# Variants of a minibinder against a fibronectin type-III domain-containing protein

Target, a fibronectin type-III domain-containing protein from Aspergillus: MRAMANLQVILSPVPPSATQPINLPINIAIHNPATTPVTFLNWGTPFDPKASILGVFHITDTTTDNPITLDTINFNRALPPSRDDLVEIPAESSMERTVTIPGVPLEEGHEYAVQAKGIWHGIWECARHEVTDSQLQSLDQRGEFESERAVFKVPSQQTS

Starting binder: MEYLSYYKSKKPGFSGDVYELPSGNYLLYATRNSDGERKFVKEIKPEDFSLESMRKDSREFLAQ

Every structure and binding outcome here comes from prediction, and nothing has been measured.

## Trial 1: Y3E+G16I

In the prediction, Y3E+G16I renders the binder far less sticky toward the target. In the starting binder, our parent sequence, Y3 on the first strand lies against target N76, R77 and A78, while G16 on the second strand makes a backbone hydrogen bond with target N74. The variant trades a ring for a charge and adds bulk at the glycine. It cannot be placed reliably on the target, and the two effects cannot be separated here.

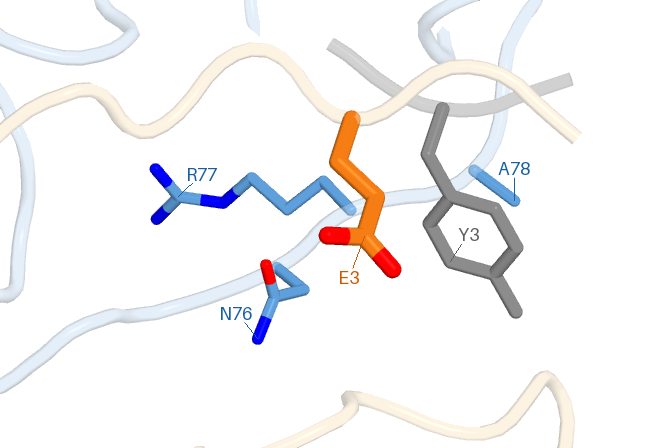
Y3E, with the old side chain in gray, the new one in orange, and target N76, R77 and A78 in blue. Here and below, any dashes link polar atoms that lie close in one sampled model; the text goes by what most predictions agree on, which may be fewer bonds.

## Trial 2: E2L

Within the binder, the E2L change sharply decreases predicted affinity. E2, in the loop before the first strand, rests against target L79 and pairs with its backbone. Leucine would seem a natural neighbor for another leucine, yet no dependable binding mode emerges, and the old contacts do not explain why.

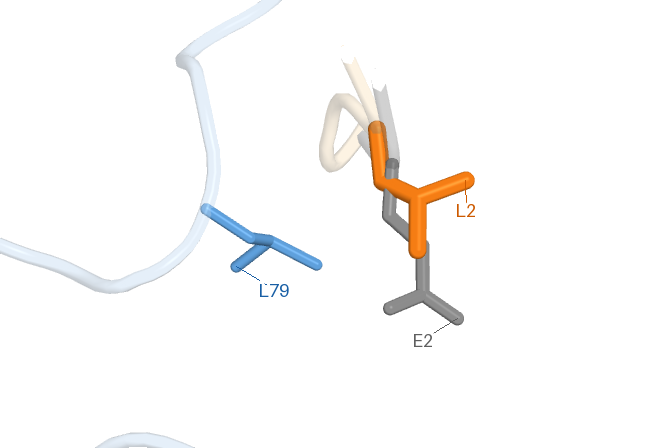
E2L beside target L79.

## Trial 3: V18F

V18F: a much worse binder, as modelled. V18, on the second strand, hydrogen-bonds through its backbone to target N74 and N76 and tucks its side chain against I73 and F75. The variant has no convincing placement. Probably the ring is too large for that space and pushes the paired backbones apart.

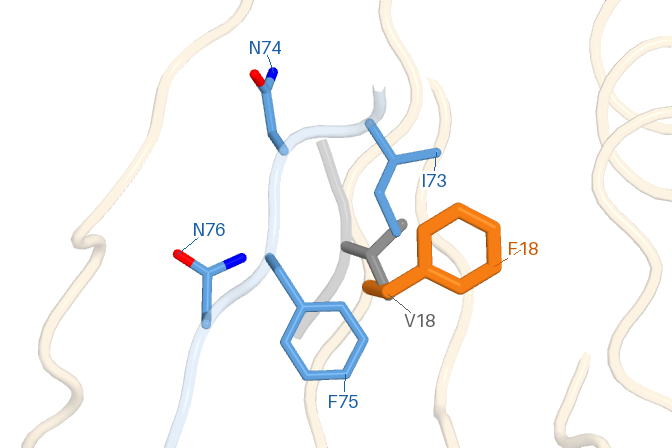
V18F with target I73, N74, F75 and N76.

## Trial 4: Y19H+F49D

The binder is modified through Y19H+F49D, and its computed affinity falls steeply. In the parent sequence, second-strand Y19 leans on target N76, and loop residue F49 sits against target K50, I53 and F75. The variant's position on the target is uncertain. A carboxylate should suit that largely nonpolar patch poorly, although the smaller ring at position 19 may also contribute.

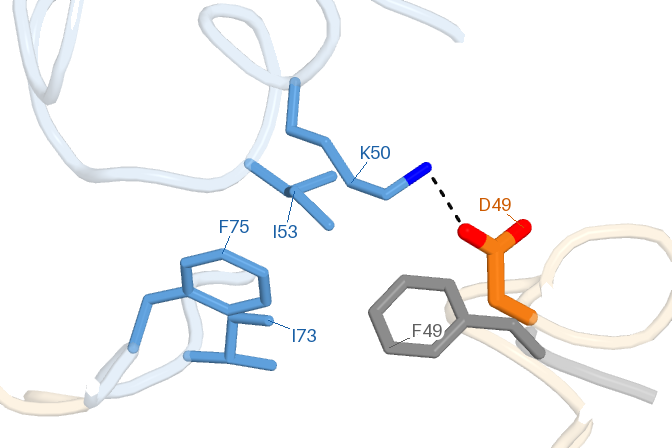
F49D with target K50, I53, I73 and F75.

## Trial 5: Y6K+F49P

The Y6K+F49P variant's predicted affinity is greatly decreased. Y6 reaches from the first strand to target W43, G44, L54, F75, R77 and H121, and hydrogen-bonds to R77. Lysine brings a positive charge near that arginine, while proline removes the ring at binder position 49 and constrains its loop. Either could explain why no reliable complex is obtained.

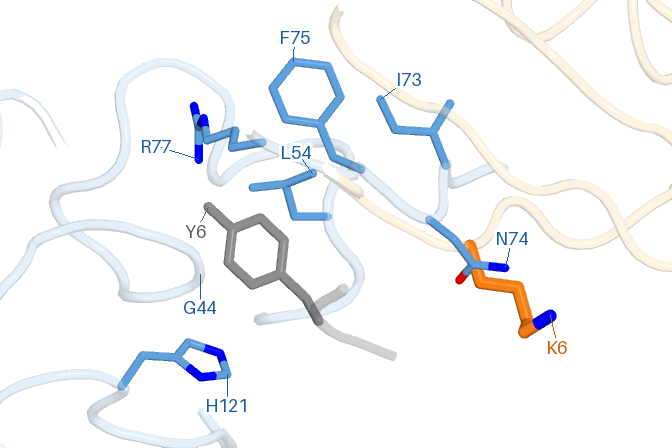
Y6K, with the variant laid onto the parent sequence's pose, among target G44, L54, I73, N74, F75, R77 and H121.

## Trial 6: D17Y

D17Y is expected to make the binder much less sticky. D17, on the second strand, hydrogen-bonds to target N76, and with tyrosine there the docking becomes uncertain. A short polar side chain plausibly meets the target's asparagine at a distance that a long aromatic one cannot match.

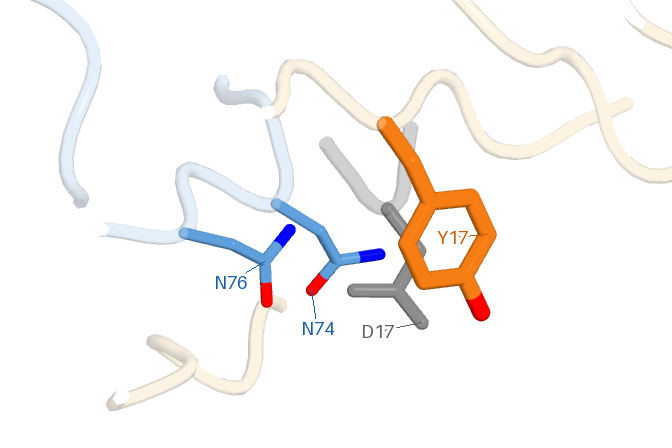
D17Y beside target N74 and N76.

## Trial 7: Y3D

The Y3D change greatly decreases the binder's modelled affinity. It removes the ring that lies along target N76, R77 and A78, and leaves no trustworthy pose. Both variants with an acid at position 3 fare badly, and this one has no accompanying change. That suggests the tyrosine's broad surface matters more than a negative charge near R77.

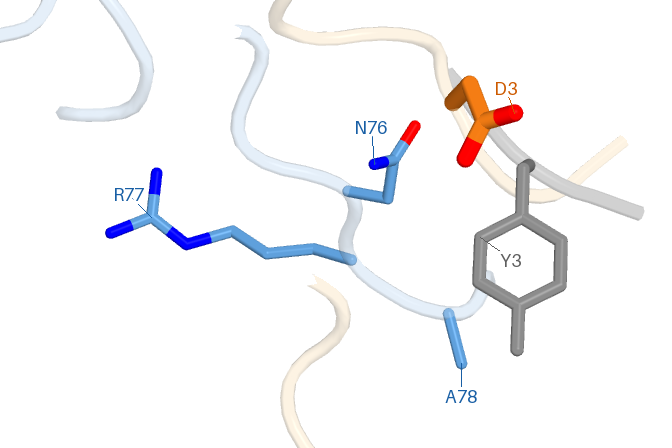
Y3D with target N76, R77 and A78.

## Trial 8: E2M

E2M: a far worse binder by prediction. Methionine keeps both the backbone hydrogen bond and the packing with target L79, while binder D17 switches its hydrogen bond from target N76 to N74. Such modest differences do not account for so large a loss.

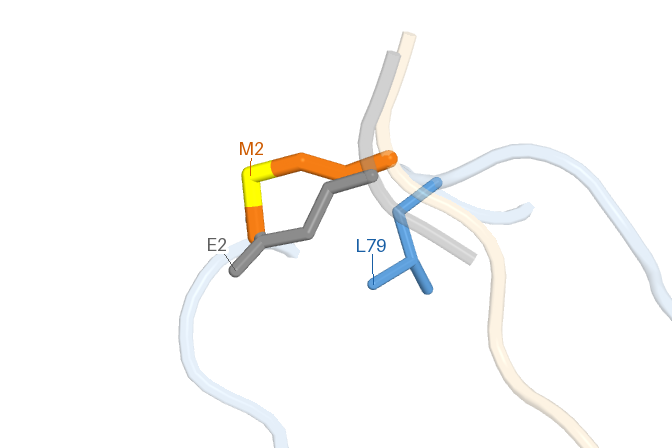
E2M next to target L79.

## Trial 9: F49Y

With F49Y, the binder's expected affinity falls a long way. Only a hydroxyl is added to the ring that meets target K50, I53 and F75, yet the binder can no longer be positioned with confidence. Together with the aspartate and proline variants, this hints that the site prefers a wholly nonpolar ring.

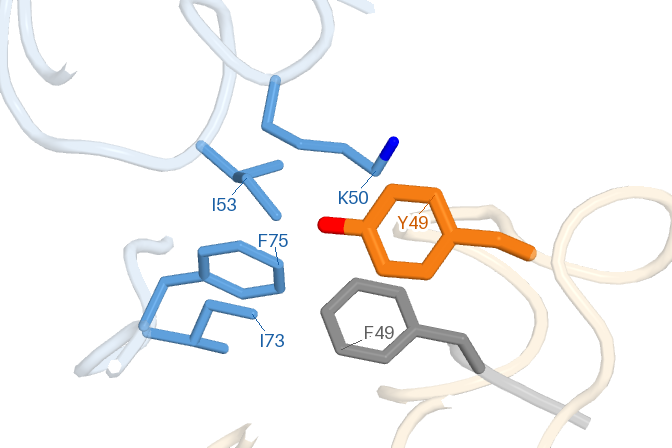
F49Y among target K50, I53, I73 and F75.

## Trial 10: S5Q

The S5Q variant's computed affinity is decreased. S5, on the first strand, hydrogen-bonds to target N76, and glutamine keeps that bond while adding packing against the same residue. The contacts show no obvious defect, though ordering a longer side chain may carry a cost. The starting binder remains the parent sequence.

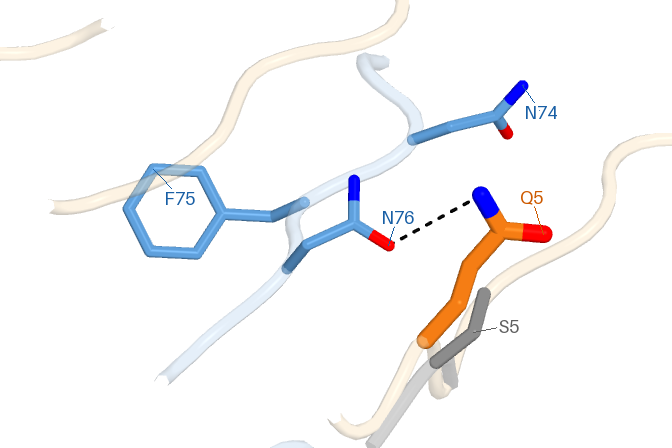
S5Q with target N74, F75 and N76.

## Trial 11: Y6Q+Y7G

In the model, Y6Q+Y7G renders the binder stickier toward the target. Q6 gives up the tyrosine's packing against target L54, F75, R77 and H121, but still meets W43 and G44, keeps the hydrogen bond to R77, and now pairs with the backbone of F75. In the following loop, Y7 rests on target L54 and has a backbone hydrogen bond to N74, whereas G7 only grazes L54, I73 and N74.

Elsewhere, binder S5 moves its hydrogen bond from target N76 to N74, and binder D17 and Y26 gain bonds to target N74 and K50, respectively. Shedding bulk may let the first strand settle against the target's backbone, though neither change can be credited alone. Both enter the parent sequence.

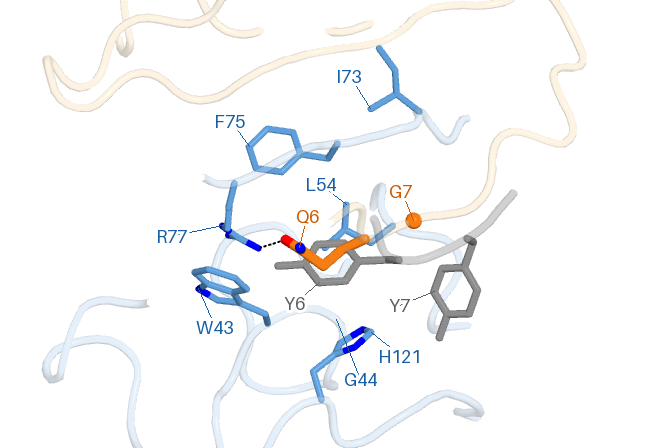
Y6Q+Y7G with target W43, G44, L54, I73, F75, R77 and H121.

## Trial 12: G16I

Within the binder, the G16I change increases predicted affinity. In the current parent sequence, G16 hardly reaches target I73 and N74. Isoleucine lies against I73 and restores the backbone hydrogen bond with N74, and binder S9 now also meets I73. A β-branched, nonpolar residue probably both steadies the strand and covers the target's isoleucine.

G16I is carried forward. Its showing in trial 1 may reflect the accompanying Y3E, or the tyrosines then at binder positions 6 and 7.

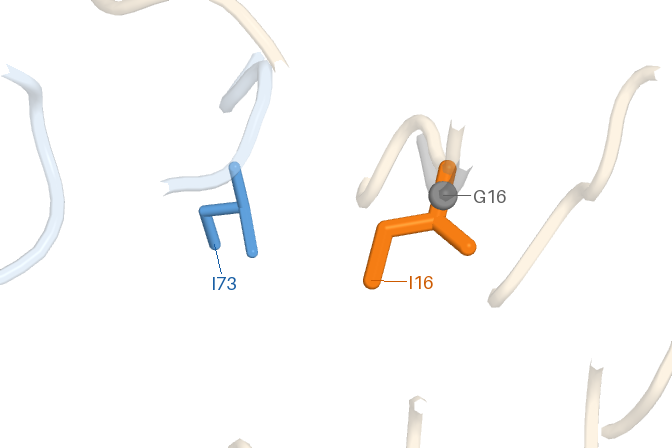
G16I beside target I73.

## Trial 13: M54Y

M54Y: a much weaker binder in the calculation. M54, on the binder's helix, touches target I73, as does the tyrosine. Binder K11 exchanges packing for a salt bridge with target D71, but binder D17 and F49 lose their packing against target N74 and K50, respectively. The rigid ring may fit less easily than methionine and disturb the surrounding interface.

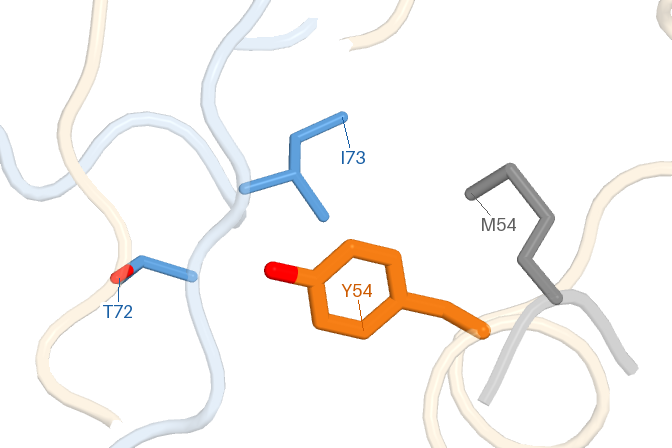
M54Y with target T72 and I73.

## Trial 14: Q6W+D17N

Modified through Q6W+D17N, the binder falls sharply in predicted affinity. W6 adds packing against target L54, F75 and R77 and keeps the backbone pairing with F75, but loses the hydrogen bond to R77. N17 still hydrogen-bonds to target N74 but no longer packs against it.

Binder S5 gains a bond to target N76, and binder E20 comes to rest on R77. Meanwhile, binder S9 and M54 come away from target I73, and binder Y26 loses its bond to K50. The indole may shift the binder's seating, but the lost charge at position 17 could matter too.

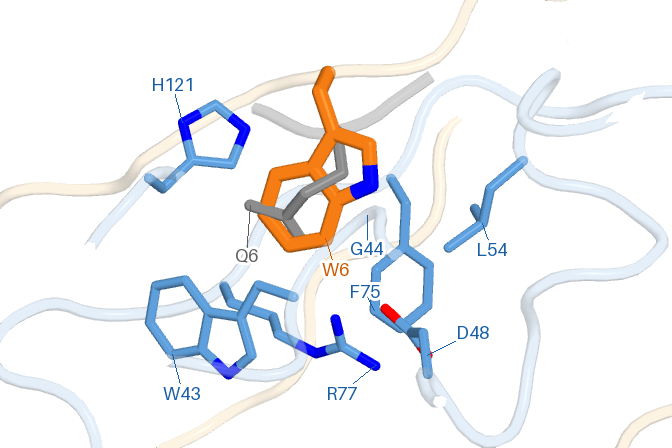
Q6W among target W43, G44, D48, L54, F75, R77 and H121.

## Trial 15: E2Y

The E2Y variant's modelled affinity is roughly maintained. Tyrosine keeps the backbone hydrogen bond with target L79 and loses the packing, which suggests that packing is dispensable here. The contacts do not say why tyrosine is tolerated when leucine and methionine, in the starting background, are not. The parent sequence keeps E2.

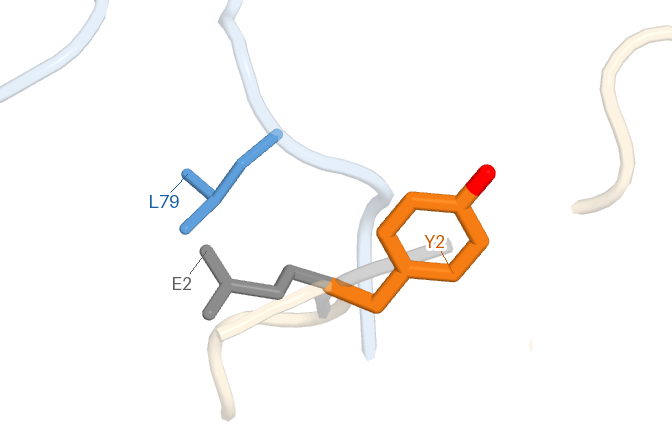
E2Y alongside target L79.

## Trial 16: K11I

K11I is predicted to render the binder stickier toward the target. Lysine and isoleucine both lean on target D71 from this loop position, so the difference appears next door, where the backbone of binder K10 gains hydrogen bonding to target T72. Binder R55 loses its bond to the T72 backbone. The less flexible isoleucine may favor a loop shape that follows the target's main chain, and the change is kept.

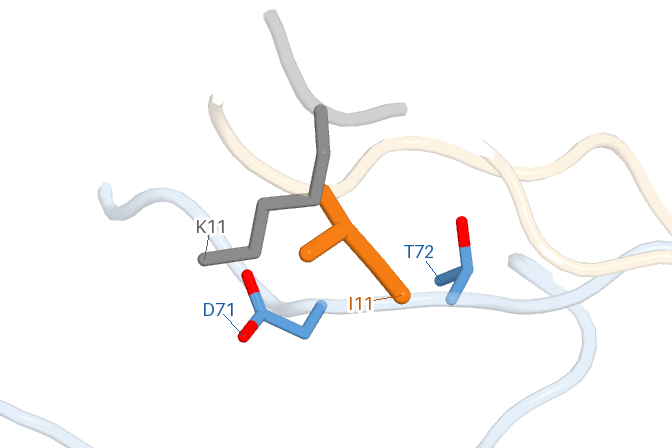
K11I with target D71 and T72.

## The resulting design

The best design of the series carries Y6Q+Y7G+K11I+G16I. Its interface is confidently modelled, and it is predicted to bind far better than the starting binder.

Final sequence: MEYLSQGKSKIPGFSIDVYELPSGNYLLYATRNSDGERKFVKEIKPEDFSLESMRKDSREFLAQ

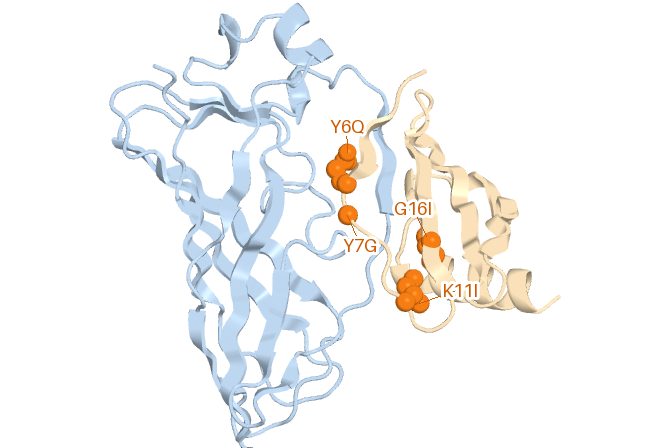
The whole final complex, with the target in pale blue, the binder in pale orange, and the side chains that differ from the start as orange spheres.

## What this target wants from a binder

The predictions favor a binder that follows the target's backbone from T72 to L79. Binder E2, L4 and Q6 pair with target L79, R77 and F75, and binder K8 and K10 continue along I73 and T72. On the second strand, I16, V18 and E20 pair with target N74 and N76.

Around that framework, they favor moderately sized nonpolar side chains at binder positions 16, 18 and 54 to cover target I73, phenylalanine at 49 against target I53 and F75, and tyrosine at 3 along target N76 to A78. Short polar residues at 5 and 17 suit the target's asparagines. Glutamine at 6, bonded to target R77, is favored together with glycine at 7, as is isoleucine at 11 beside target D71. Binder L4, Y26, L51 and the R55 salt bridge to D71 also line the interface, but remain untested.

The predictions argue against acids at 3, large rings at 17, 18 or 54, glutamine at 5, and even an added hydroxyl at 49. Leucine or methionine at 2 is disfavored in the starting background, and tryptophan at 6 is disfavored at least in combination with D17N.